Side-chain changes in a minibinder designed against a PTS EIIA domain

The target is the PTS EIIA type-2 domain-containing protein of a Cellvibrionales bacterium.

Target sequence: MKLKPLLSPTRIALQVSLSSKKKSLQAVSELFAKDIPSISKDLVFDALTDREKLGTTGLGDGIAIPHCRYADCCEPLCAIMTLTDGGVSFDASDGKNVDLLWALIVPIDANDDHLQALALMAEKLTKTEICQAIRQAQDPAKLYLLLTNDSH

Starting sequence of the 67-residue binder: KKKIIKTLKKIFKRLFKGWLKEVKIIRAGGGTEEKRKMSKKEKKEYLKRKFLRIINIMKILADLFLN

Folding the sequences together gives this model.
Amino acid sequence: MKLKPLLSPTRIALQVSLSSKKKSLQAVSELFAKDIPSISKDLVFDALTDREKLGTTGLGDGIAIPHCRYADCCEPLCAIMTLTDGGVSFDASDGKNVDLLWALIVPIDANDDHLQALALMAEKLTKTEICQAIRQAQDPAKLYLLLTNDSH
Amino acid sequence: KKKIIKTLKKIFKRLFKGWLKEVKIIRAGGGTEEKRKMSKKEKKEYLKRKFLRIINIMKILADLFLN
């Protein structure tokens, strides 16, 4: 299983000030396109938005996992964004604003190996210590190493 | 799809085992200082939130791989 292709320091943006859920979805879409020019930020934004219309991707406790299938990616990809200034409303069931976004896009034909790799990354969000480290991080490269080199 | 479901079950079992270990530690008065200072009610709510997080993560993985 390969963890490194799922995330990149370029797809990590920390302590970003944003005013709305819509702007947060736009910002994460830009992270994907910034790192991978063949990705359309507008198409990713549309797909993330269409998924969000089916129901919030906020998990509670200030965490959201915006996600979608995306036709023009060859492998699952993650982007991480932390928000300052109290985060943004995500209509999460606990009523809390979201300040930690972990966005996921996957190929239409994603397979079992992709699932296993993505699950290892997502499992980190079950660990309070990891979520705290993400929220406190100020250096994308150091956070990338923490998330891709350690197993919990 | 059958392999995806099997893998999702394995992932859930691994996460659930981790959660059960934390339940045992918290009930025995262990964990970090902050966790040890929690009341009985706070400990129950903390463990509930952690379990719900696992459930929500499993729903997202199913969303992405079974649709």

All structures and outcomes described here come from computation, and none rests on a measured affinity.

The first candidate, W19R, looks like a downgrade in binding when checked in silico. Trp19, in the binder's first helix, has no lasting contact with the target, whereas arginine hydrogen-bonds to the target's Thr126, including its backbone. The added bonding does not explain the decline, and the starting design remains the current lead.

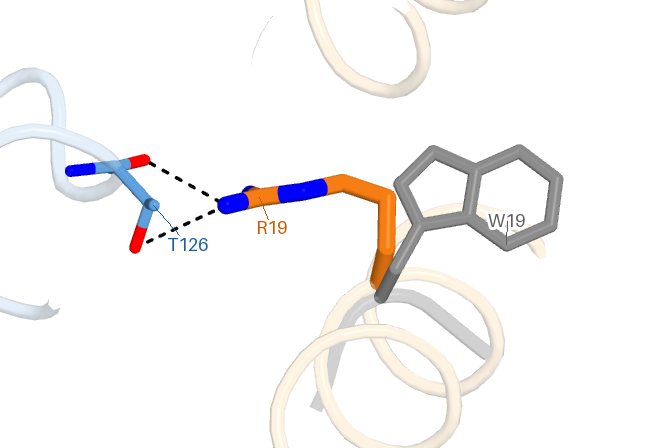
W19R beside Thr126, with the old side chain in gray, the new one in orange and target residues in blue. In every panel, a dashed line is a polar contact in that particular model; some don't hold up in repeat predictions, and the text doesn't count them.

With F65Y, predicted affinity is reduced. Phe65, in the binder's third helix, rests against the target's Ala110, His114, Leu115 and Leu118. Tyrosine keeps these neighbours and hydrogen-bonds to the Leu115 backbone, while binder Asn56 loses touch with target Leu59. Burying a hydroxyl in this largely nonpolar site may cost more than the bond returns.

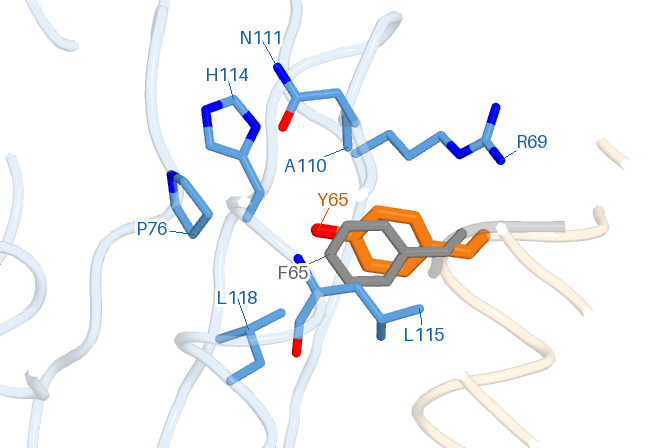
F65Y among target residues including Ala110, His114, Leu115 and Leu118.

The F51K variant, modelled with the target, seems no different as a binder. Neither side chain at this third-helix position engages the target consistently, which probably explains the tolerance. Binder Lys50 loses its hydrogen bond to target Thr128, and Asn56 its contact with Leu59, at no evident cost. Phe51 is retained.

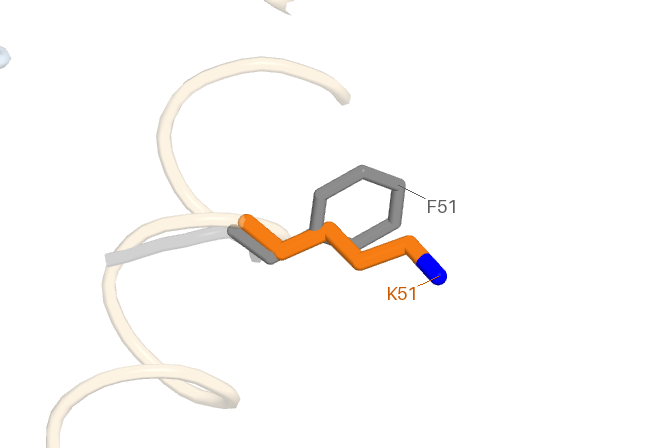
F51K, with no target residue near enough to be drawn.

R14K can be regarded as a predicted upgrade to binding. Arg14, in the first helix, forms a salt bridge with the target's Glu123, and lysine both preserves the bridge and lies against that residue. Binder Leu15 now reaches target Ala122, and Arg53 and Ile57 reach Leu59, although other contacts with Leu59, Ala119 and His67 lapse. The smaller charged group may let the helices settle more favorably. This candidate becomes the current lead.

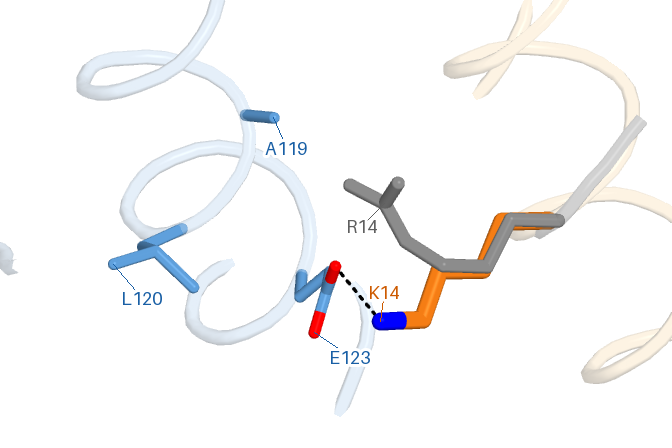
R14K near the target's Ala119, Leu120 and Glu123.

Evaluated in silico, I11T/Y46L/L64P/F65K appears to weaken binding. The binder shifts on the target. Pro64 gives up the contacts of Leu64 with the target's His67, Cys68, Leu104 and Val106, as well as its backbone hydrogen bond to Arg69. Lys65 leaves the phenylalanine's site and only grazes target Arg51 and Leu54, while Thr11 loses Leu115 and Leu46 cannot replace the tyrosine's bond to Thr128. A helix-breaking proline beside a new charge plausibly dislodges the end of the third helix, but no mutation is isolated.

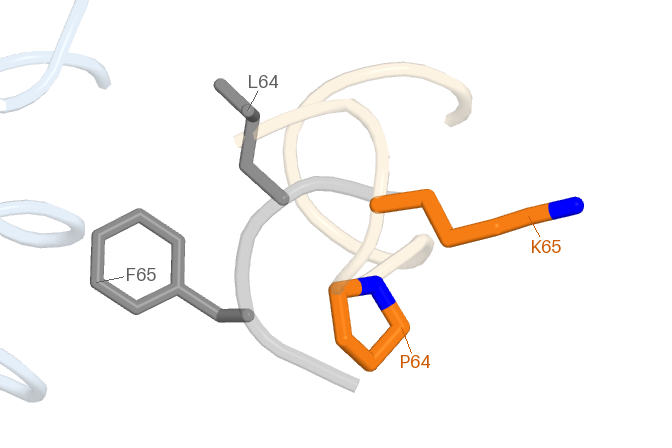
L64P and F65K, with the earlier binder superimposed on the new pose and no target residue close enough to show.

For G18M/V23A/D63E/N67M, computed affinity improves. Where glycine offered no side chain, Met18 extends the first helix's interface onto the target's Glu123 and Lys127. Asp63 of the current lead only brushes Arg51 and Arg69, whereas the longer Glu63 forms a salt bridge with target Arg51 and a hydrogen bond to His67. The binder's terminal Met67 bonds to Arg69 through its backbone, and position 23 stays out of contact. Greater reach is a reasonable explanation, though the credit cannot be divided. All four mutations pass into the current lead.

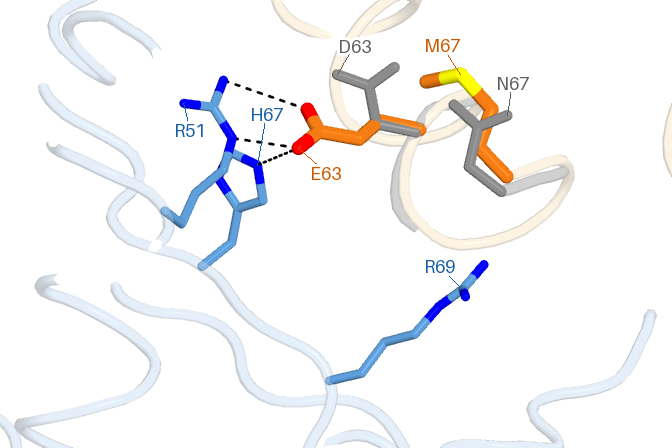
D63E and N67M beside the target's Arg51, His67 and Arg69.

Modelled in complex, the K14H/Y46R/R53H/M67D variant is seemingly a much weaker binder. His14 reduces the salt bridge with target Glu123 to a hydrogen bond, and Arg46 loses Thr128. His53 stays near target Leu59 and Asp61 but lacks the arginine's contact with Ile63, its bridge to Asp61 and its bond to the Leu125 backbone. Binder Lys35 also parts from target Glu129. The new salt bridge from Asp67 to target Arg69 apparently cannot offset these combined losses.

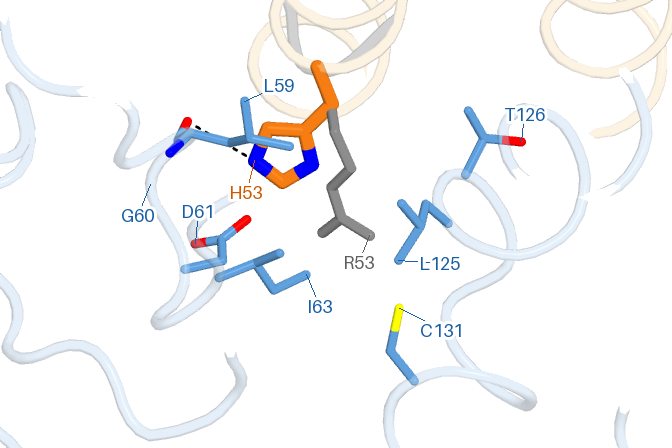
R53H among target residues including Leu59, Asp61, Ile63 and Leu125.

L15N/Y46V/R53M/M67E amounts to a predicted downgrade. Leu15 lies against the target's Ala122 and Glu123, which the polar Asn15 merely skims. Val46 loses the hydrogen bond to Thr128. Met53 keeps target Leu59 and Ile63 and adds Thr126, but gives up the arginine's polar interactions, while Glu67 preserves the backbone bond to Arg69. Poorer nonpolar coverage by the first helix may contribute, although this candidate alone cannot establish that.

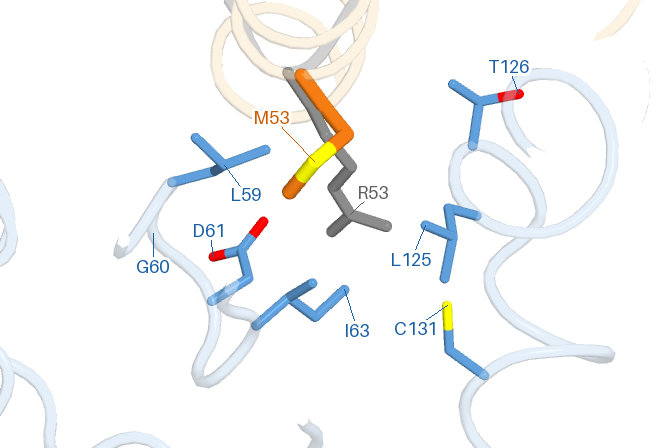
R53M near the target's Leu59, Asp61, Ile63, Leu125 and Thr126.

The reversion K14R, checked in silico, looks like a step down in binding. Arginine still forms the salt bridge with target Glu123 but lacks the lysine's close packing there, and binder Arg53 withdraws from target Leu59. Lysine is thus preferred in both backgrounds, suggesting that fit matters at this position as well as charge.

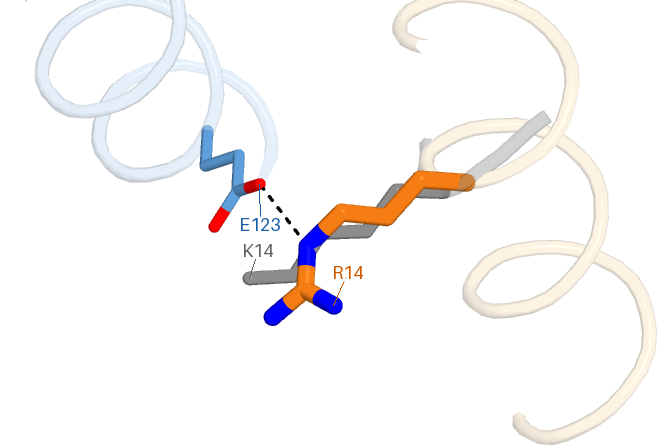
K14R beside the target's Glu123.

Expected affinity falls after I4L/I11F/N56K/M67H. Leu4 meets the same target residues as isoleucine, Asp112 and Leu115. The bulkier Phe11 leaves Leu115 and spreads over Ala119, Ala122 and Glu123, while binder Leu15 loses Ala122 and Met18 loses Lys127. Lys56 gains target Leu59 and a hydrogen bond to Ser93, and His67 of the binder touches target Arg69 without the backbone bond. Crowding along the first helix is a possible cause, though untested in isolation.

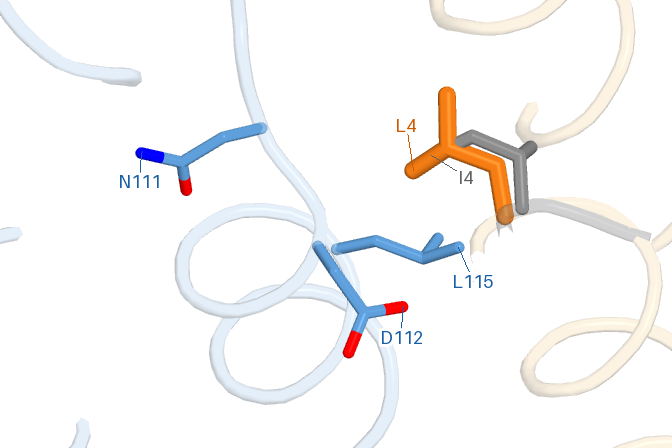
I4L near the target's Asn111, Asp112 and Leu115.

In the modelled complex, the K50G variant appears to bind about as well as the current lead. Glycine removes the third-helix lysine's hydrogen bonds to the target's Thr126 backbone and Thr128. Binder Leu15 and Ile57 pick up Thr126 and Leu125, respectively, while Arg53 and Ile57 release Leu59. The lysine's bonds may be worth little, or the rearrangement may compensate for them. Lys50 stays.

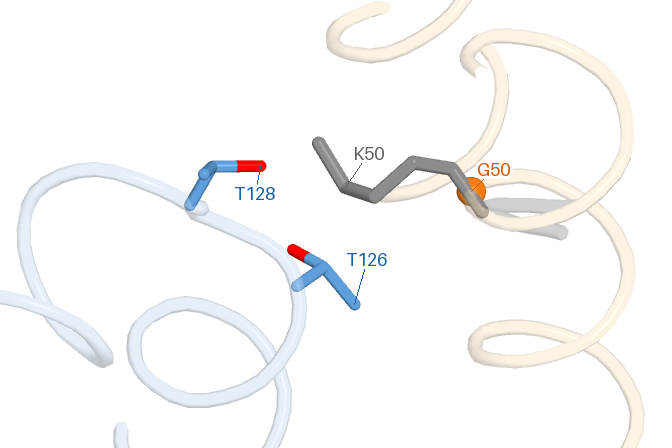
K50G beside the target's Thr126 and Thr128.

L15K should be read as a large predicted downgrade. Lysine replaces the leucine's packing against target Ala122 and Glu123 with a salt bridge to Glu123. At the same time, binder Lys14 and Met18 both lose that glutamate. The new charge appears to compete for an already occupied partner while sacrificing nonpolar contact, a reading that also fits the weaker Asn15 candidate.

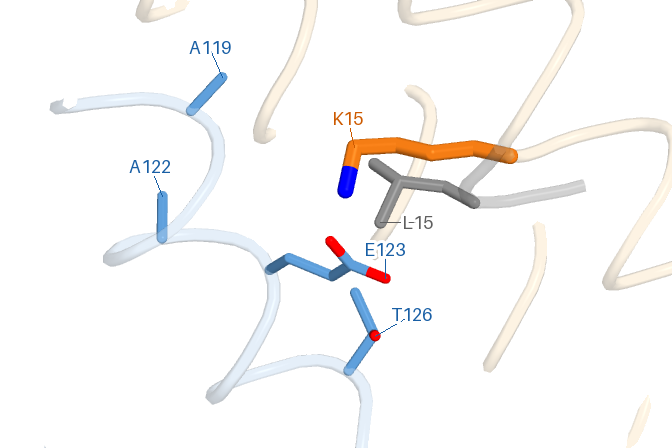
L15K among the target's Ala119, Ala122, Glu123 and Thr126.

Tested in silico, K3L looks like an even exchange. Near the start of the first helix, lysine and leucine both lie against the target's Asp112. Lys3 forms no salt bridge there, so its charge is probably dispensable. The current lead is unchanged.

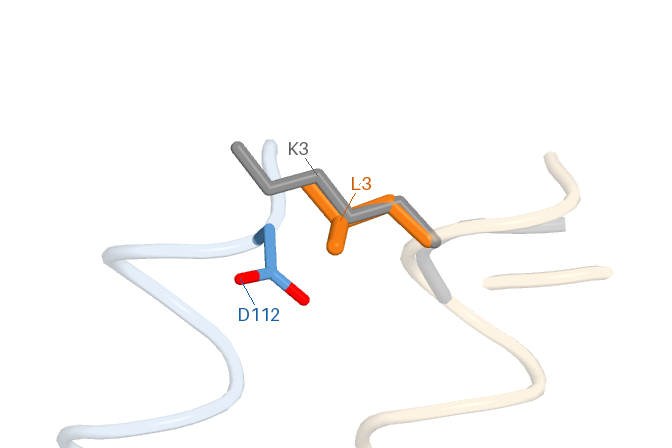
K3L beside the target's Asp112.

Predicted affinity drops sharply with L15E/Y46H/K50R/F65L. The binder can no longer be placed reliably, so its new contacts are unknown. The earlier geometry suggests that Glu15 would face a like charge in target Glu123, and that Leu65 would fill less of the site by His114 and Leu118. The changes at positions 46 and 50 also alter the partners of Thr128, and the effects cannot be separated.

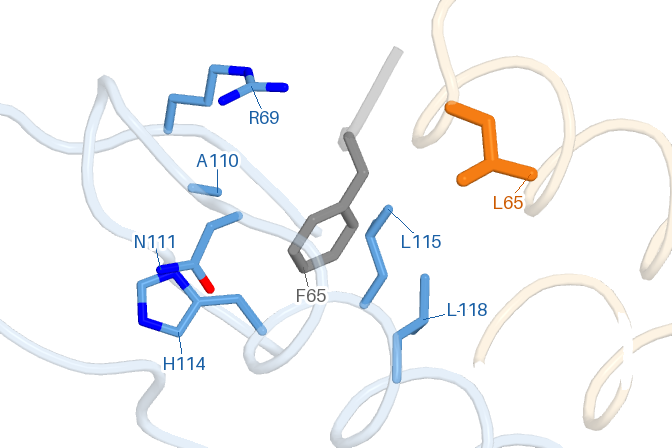
F65L with target residues including Ala110, His114, Leu115 and Leu118.

The I11Y/Y46L/K50Q/E63D variant, as modelled, is seemingly a far weaker binder. Tyr11 hydrogen-bonds to the backbone of target Ala119 and Glu123 but leaves Leu115. As in the Phe11 candidate, binder Leu15 loses Ala122 and Met18 loses Lys127, which hints that an aromatic ring is too large here. Leu46 and Gln50 abandon the hydrogen bonds around target Thr126 and Thr128, and Asp63 keeps the Arg51 salt bridge without the bond to His67. Any of these changes may contribute.

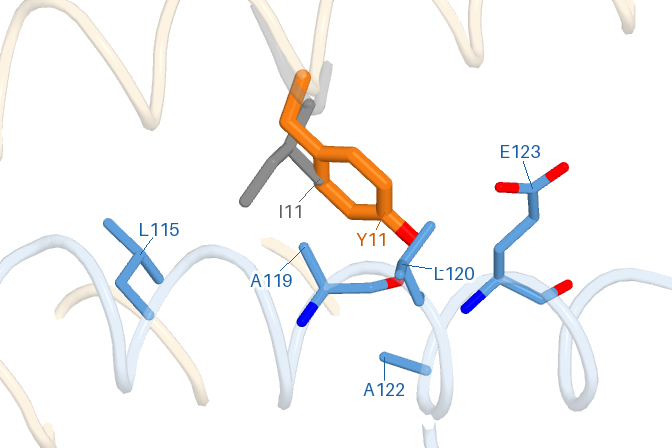
I11Y among the target's Leu115, Ala119, Leu120, Ala122 and Glu123.

R53M on its own can be considered neutral for predicted binding. Methionine retains the contacts with target Leu59 and Ile63, while the salt bridge to Asp61 and the bond to the Leu125 backbone disappear. A long side chain covering this nonpolar patch therefore seems sufficient. The decline of L15N/Y46V/R53M/M67E more likely arises from its other mutations. Arg53 is kept.

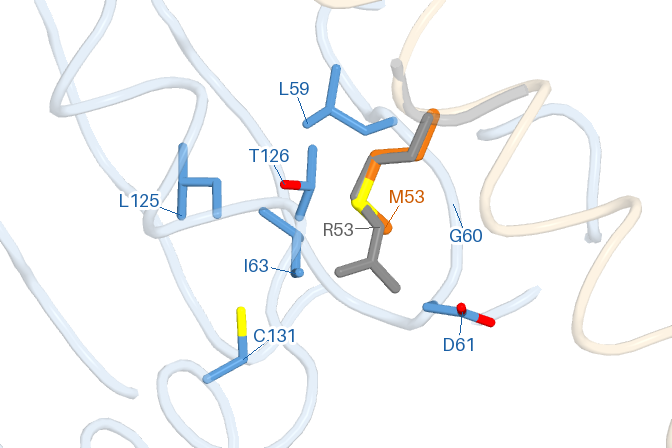
R53M alone, near the target's Leu59, Asp61, Ile63 and Leu125.

The best design overall carries R14K/G18M/V23A/D63E/N67M. Its interface is modelled with confidence, and it is predicted to bind far better than the starting design.

Final binder sequence: KKKIIKTLKKIFKKLFKMWLKEAKIIRAGGGTEEKRKMSKKEKKEYLKRKFLRIINIMKILAELFLM

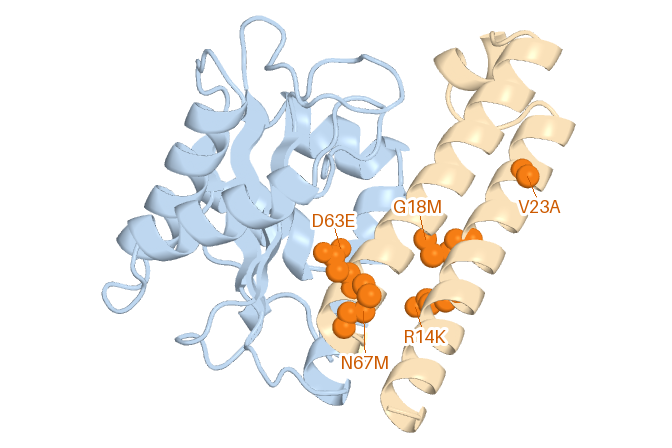
The final complex, with the target in pale blue, the binder in pale orange and side chains that differ from the start as orange spheres.

Taken together, the predictions favor a binder that covers the target's nonpolar surface with well-fitted side chains. In the first helix, Ile4, Leu8 and Ile11 gather around target Leu115, and Leu15 covers Ala122. In the third, Ile57, Ile60 and Leu61 continue the hydrophobic face, Leu64 reaches target Leu104 and Val106, and Phe65 sits against His114 and Leu118. Position 53 accepts arginine or methionine over Leu59 and Ile63.

Around this core, the models prefer lysine to arginine at position 14, opposite target Glu123. They also favor Met18 over Glu123 and Lys127, and Glu63 toward Arg51 and His67, although these were gained only as part of a group. Tyr46, which bonds to Thr128, is prudent to keep, since every candidate replacing it is predicted to be weaker, albeit always with other mutations present. Positions 3, 50 and 51 tolerate the single substitutions examined.

The clearest changes to avoid are lysine at position 15, tyrosine at 65 and arginine at 19, each of which adds a polar interaction yet lowers predicted binding. Combined mutations also argue against other polar residues at 15, aromatic rings at 11, and proline at 64 together with a charge at 65.